The target is an ABM domain-containing protein from Porphyromonadaceae.

Target sequence: MIRINVALRVKLENKEKLIEVLRELAVKSRQENGCIGYDIFSNMMEPDRLEIIETWANADVLETHRNTEHFIRLVPQMIALSEEKTTDKFTYEVI

Starting nanobody, numbered sequentially along the chain: DVQLQASGGGSVQAGGSLRLSCVASQNLLRFYELGWYRQVPGSQRERVALIFRTLLMYAGSVEGRFTISRDNAKNSIYLQMNNLKPEDSAVYYCRAADYSDYWGQGTQVTVSS

Modelled complex:
């Protein structure tokens, strides 16, 4: 399995717009074959911080995800609305 | 892993131009986030320019003076820097990102008044 953690920083004036983009991205991504989880978190202690936690079955479904209509349309909007974006990828098995 | 090799830095007088180049070890796919960043000692890296699909972004301090571009045939990204100012002096890093970040080693740009 693959875990993706995307950490975002946003100016508070853009936060509602960013959450709207992320909500649609999450809803559509959860419908993809091999999407195990796609969750959006707001940091309760740092209101300008958001995180996406994604879980994918394997590398092939992740590659398919990159080519979906919702990825191509929404990820550029997410980047444009964010001040910072960092991504961490983990490959793992449940024991 | 993608390896990035940055070059084209140097010393110029204010008002001059430089072109930075960054060569990737493999094809840069259309979903890579490609960018140039700069850092002065003691400060955080700042985003200077970015390409992601059709999205082009520039820092306000460089807009109209810098141009980011890509050449897929050469696996390269470029930063054309015109009308350089002393405050543009920094180490410039290229970046490629998909679900991991890949960084070039940096190239020094020094602009004298």

All structures and effects here are computed predictions of the interface, not measurements.

Our model suggests that R53W+Y99T in the nanobody greatly hinders recognition of the target. In the starting design, R53 in CDR2 hydrogen-bonds to the backbone of target R66, while Y99 in CDR3 packs against target I4, L62, R66, T87 and K89. The mutant has no reliable pose. Threonine is probably too short to cover that patch, though the tryptophan could also be responsible.

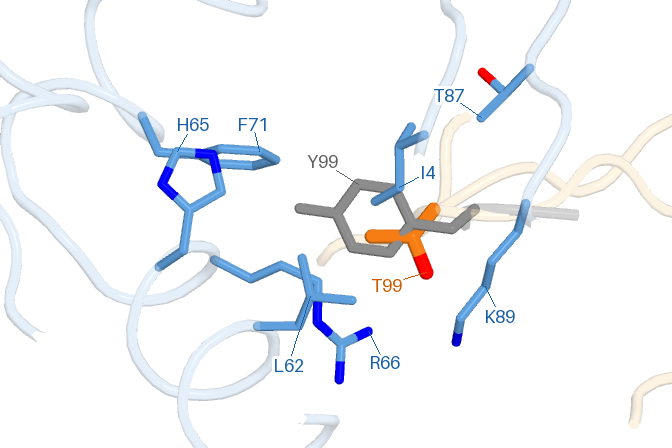
Y99T near target I4, L62, R66, T87 and K89, with the old side chain gray, the new one orange and target residues blue. Only one of the repeated predictions is pictured each time, with dashes for its possible hydrogen bonds; some don't hold up in repeat predictions, and the text doesn't count them.

Once F31I+R53Y is made in the starting design, the predicted interaction is greatly strengthened. Y53 keeps the hydrogen bond to the backbone of target R66 and adds packing against target F71 and I72, a hydrophobic surface that plausibly suits a ring better than a charge. In CDR1, I31 only grazes target R66, where F31 rests against it. Binder R30 gains a salt bridge to target E63 and a backbone hydrogen bond to R66, although its charge now sits near that arginine's. Both edits carry forward as the current lead.

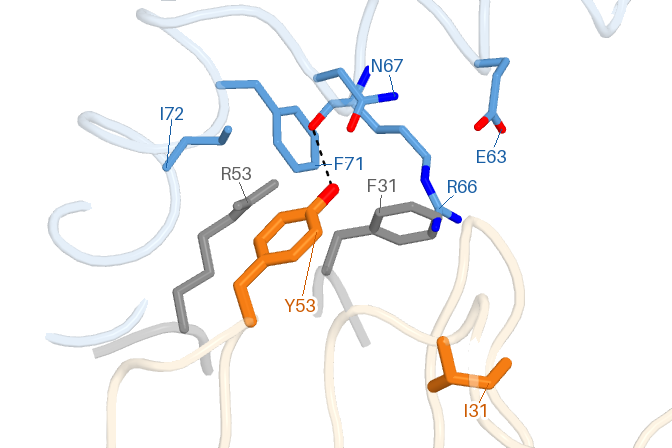
R53Y and F31I with target E63, R66, N67, F71 and I72.

With R30K+E33Q in place, predicted binding is much weaker than for the current lead. These CDR1 positions supply salt bridges, R30 to target E63 and E33 to target K85. Lysine keeps the charge with different reach and geometry, while glutamine gives up the charge altogether. Losing the pairing with K85 is a plausible cause, but the mutant cannot be placed well enough to tell.

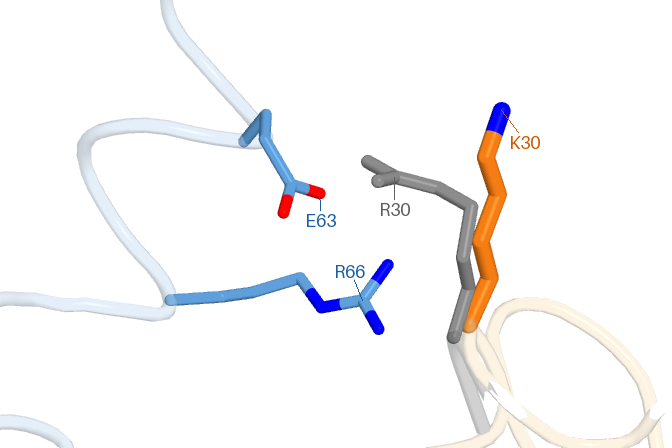
R30K beside target E63 and R66.

The computed binding verdict for R30P+Y99R: much worse. In the current lead, Y99 packs against target I4, L62, H65 and R66 and hydrogen-bonds to the backbones of L62 and R66. Arginine would bring positive charge close to target R66, while proline at binder position 30 cannot form a salt bridge and restricts the loop. Either could explain why no convincing complex emerges.

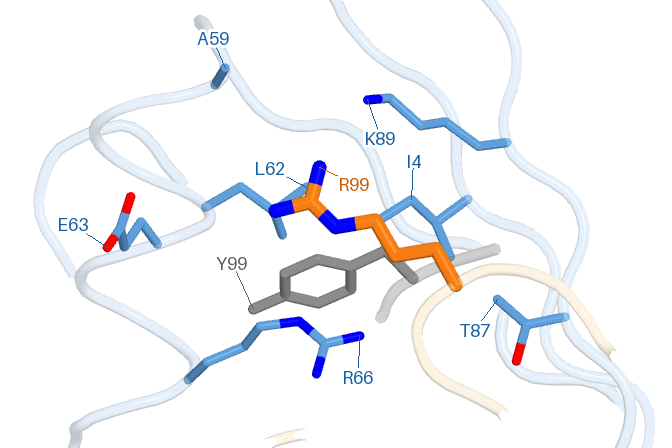
Y99R among target I4, L62, E63, R66, T87 and K89.

Our model suggests that Y32I+Y99N severely hinders recognition. Binder Y32, in CDR1, lies against target R66 and F71, where an aromatic face can suit both an arginine and another ring. Isoleucine lacks that face, and asparagine can hydrogen-bond but has little of Y99's reach or packing surface. With both rings gone, the binding mode is unresolved.

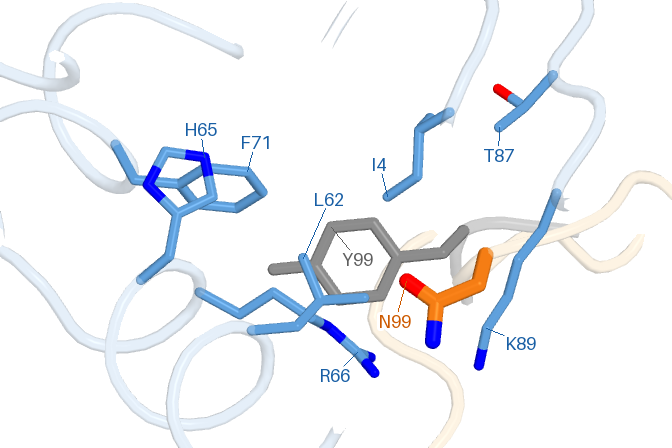
Y99N with target I4, L62, H65, R66 and F71.

Once L29S+I31F is made, the modelled interaction is strengthened, and this mutant becomes the current lead. Binder L29 has no consistent target contact, and S29 just brushes target R66. The restored F31 touches R66 as lightly as I31 does. Binder R30 loses both its salt bridge to target E63 and its like-charge approach to R66, and binder R95 loses a hydrogen bond to the backbone of target K85. Less repulsion might help, but the contacts do not clearly explain the gain.

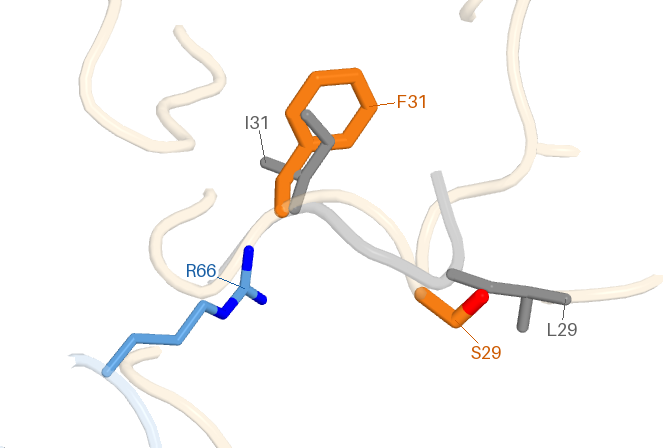
I31F and L29S near target R66.

With S29P+S100K in place, predicted binding is far weaker than for the current lead. Both serines are peripheral, S29 by target R66 and S100, in CDR3, by target T87 and K89, so lost contacts hardly account for the lack of a dependable pose. Proline may distort CDR1, or the new lysine may be repelled by K89.

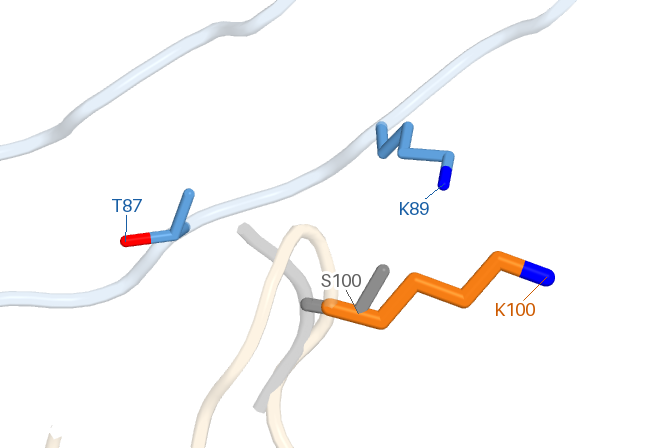
S100K, laid onto the earlier design's pose, near target T87 and K89.

For Y53R+S100N, the predicted verdict is a large decline. Binder Y53 now hydrogen-bonds to both the backbone and side chain of target R66 while packing against F71 and I72. Going back to arginine removes the ring and puts like charges together. That seems a likelier cause than the modest change at lightly engaged S100, but the mutant's placement is too uncertain to separate them.

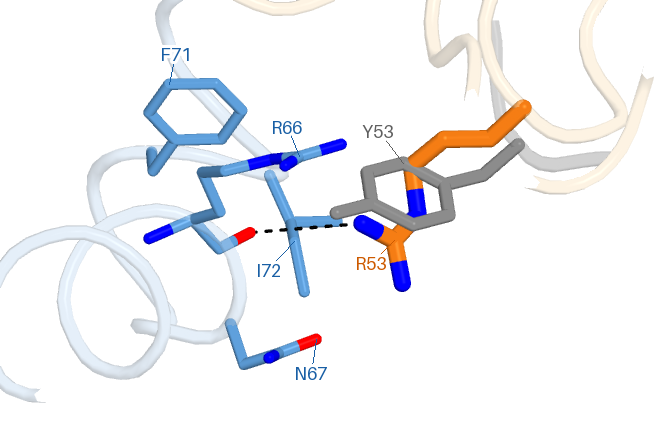
Y53R with target R66, N67, F71 and I72.

Our model suggests that F52I+Y99L strongly hinders recognition. Binder F52, in CDR2, sits on a hydrophobic patch formed by target F71, I72, V75 and P76. Both replacements are greasy but smaller and not flat, and leucine cannot make Y99's hydrogen bonds to the target backbone. No trustworthy pose results, which hints that hydrophobicity alone is insufficient at one or both sites.

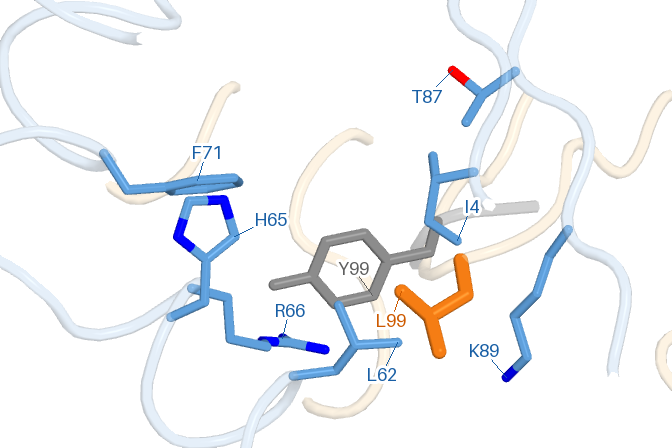
Y99L, laid onto the earlier design's pose, with target I4, L62, H65 and R66.

Once F52Q+D101F is made, the predicted interaction is badly undermined. Glutamine would put a polar amide on F52's nonpolar patch. Binder D101, in CDR3, packs against a target strand at T86 and T87 and hydrogen-bonds to the backbone of T87, a polar setting that a bulky phenylalanine may fit poorly. The model cannot settle on a complex.

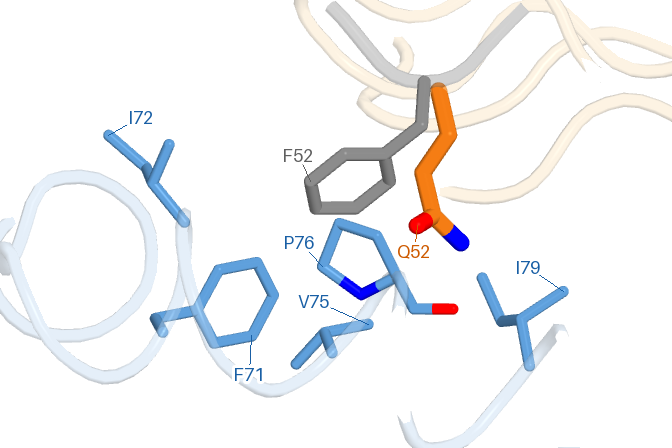
F52Q, laid onto the earlier design's pose, with target F71, I72, V75, P76 and I79.

With Y32W+Y99L in place, computed binding is much weaker than for the current lead, and the docking is uncertain. Tryptophan keeps an aromatic face for target R66 and F71 but may be too large. Since leucine again removes Y99's ring and hydroxyl, this mutant says little about tryptophan by itself.

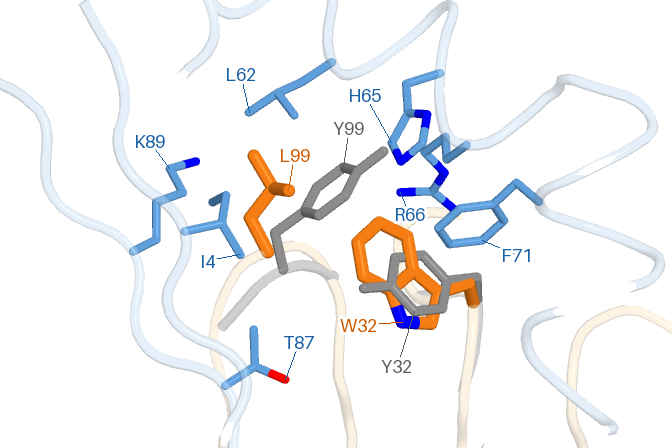
Y99L and Y32W, laid onto the earlier design's pose, with target L62, H65, R66 and F71.

The modelled verdict on Y32S+D101K: far worse. Serine is too small to reproduce Y32's packing against target R66 and F71. Lysine reverses the charge of binder D101 beside a target strand that already carries K85 and K89. Lost packing and repulsion are both reasonable guesses, with no firm pose to check them against.

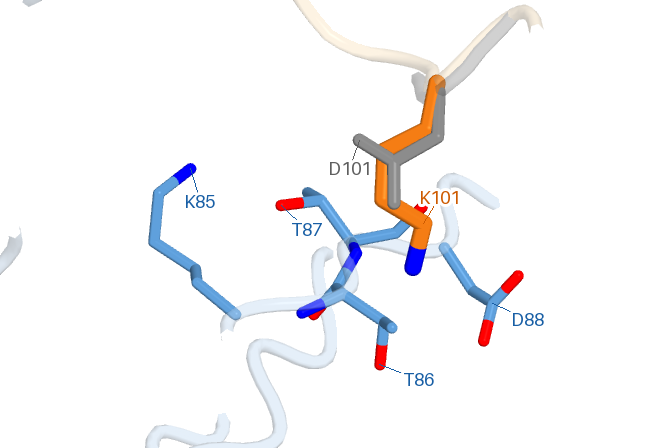
D101K, laid onto the earlier design's pose, beside target K85, T86, T87 and D88.

Our model suggests that F52Y+Y99L greatly hinders recognition. Tyrosine preserves F52's ring and only adds a hydroxyl near target F71, I72, V75 and P76, yet the complex is again unresolved. Y99L has now fared badly alongside three different edits, making it the natural suspect, although a hydroxyl on that hydrophobic patch could carry its own cost.

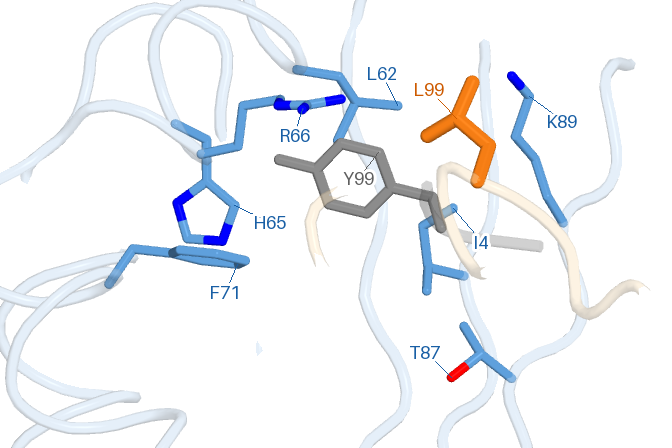
Y99L, laid onto the earlier design's pose, among target I4, L62, H65, R66 and F71.

Once F52I+Y53R is made, the computed interaction is sharply undermined. These neighboring CDR2 rings share target F71 and I72, with F52 extending to V75 and P76 and Y53 to R66. Binder Y99 is untouched and still no credible pose appears, so the CDR2 aromatics seem to matter in their own right.

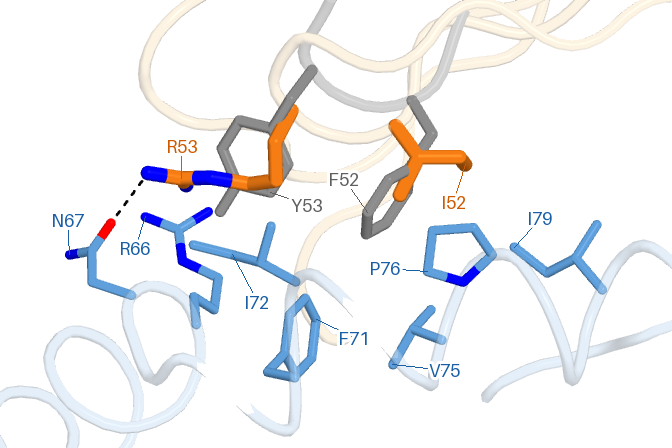
F52I and Y53R with target R66, F71, I72, V75 and P76.

With F31Q+Y32T in place, predicted binding falls far below that of the current lead, and the orientation is unclear. Binder F31 only skims target R66, whereas Y32 packs against both R66 and F71. A small, branched threonine at 32 is therefore the easier explanation, though F31 might also help shape the loop.

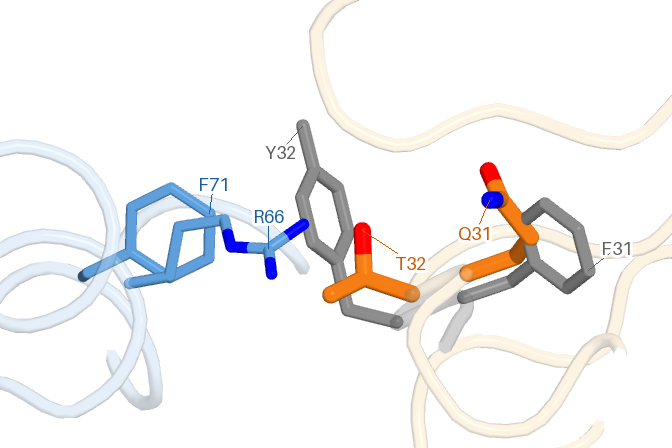
Y32T and F31Q near target R66 and F71.

The predicted verdict for E33V+Y99I: much worse. Binder E33 packs against target I79 and forms a salt bridge with K85. Valine might retain some packing but cannot pair with the lysine, and isoleucine lacks the ring and hydroxyl that Y99 presents around target L62 and R66. Without a well-defined complex, neither edit can be singled out.

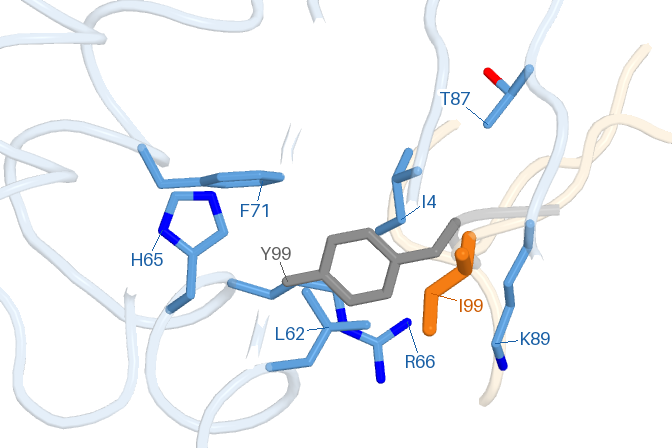
Y99I with target I4, L62, H65, R66 and F71.

The best design overall differs from the start by L29S+R53Y, since position 31 is back to phenylalanine. It is predicted to bind far better than the start, with moderate confidence in the modelled interface.

Final sequence: DVQLQASGGGSVQAGGSLRLSCVASQNLSRFYELGWYRQVPGSQRERVALIFYTLLMYAGSVEGRFTISRDNAKNSIYLQMNNLKPEDSAVYYCRAADYSDYWGQGTQVTVSS

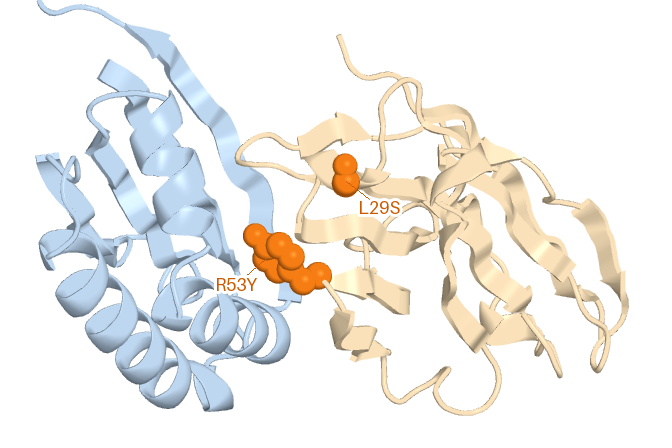
The final complex, with the target pale blue, the binder pale orange and the L29S and R53Y side chains as orange spheres.

For this target, the predictions favor aromatic side chains against its helical surface. That means binder Y32 on target R66 and F71, F52 on F71, I72, V75 and P76, and tyrosines that both pack and hydrogen-bond: Y53 at R66, F71 and I72, and Y99 at I4, L62, H65 and R66. Along the target's strand, they favor keeping acidic binder residues, E33 paired with target K85 and D101 against T86 and T87.

In support, binder L55 and M57 cover target P76, I79 and A80, while framework Q44 hydrogen-bonds to target R9 and framework R47 to the backbones of I79 and S82. None of these is varied. Binder R30 keeps its backbone hydrogen bond to target R66, but its salt bridge to E63 appears dispensable, and serine is accommodated at binder position 29.

The predictions argue against replacing the interface rings with small, aliphatic or charged side chains, removing the acids, putting proline at binder positions 29 or 30, and adding positive charge near target R66, K85 or K89. Every mutant carries a pair of edits, so these preferences are inferences from patterns, not isolated effects.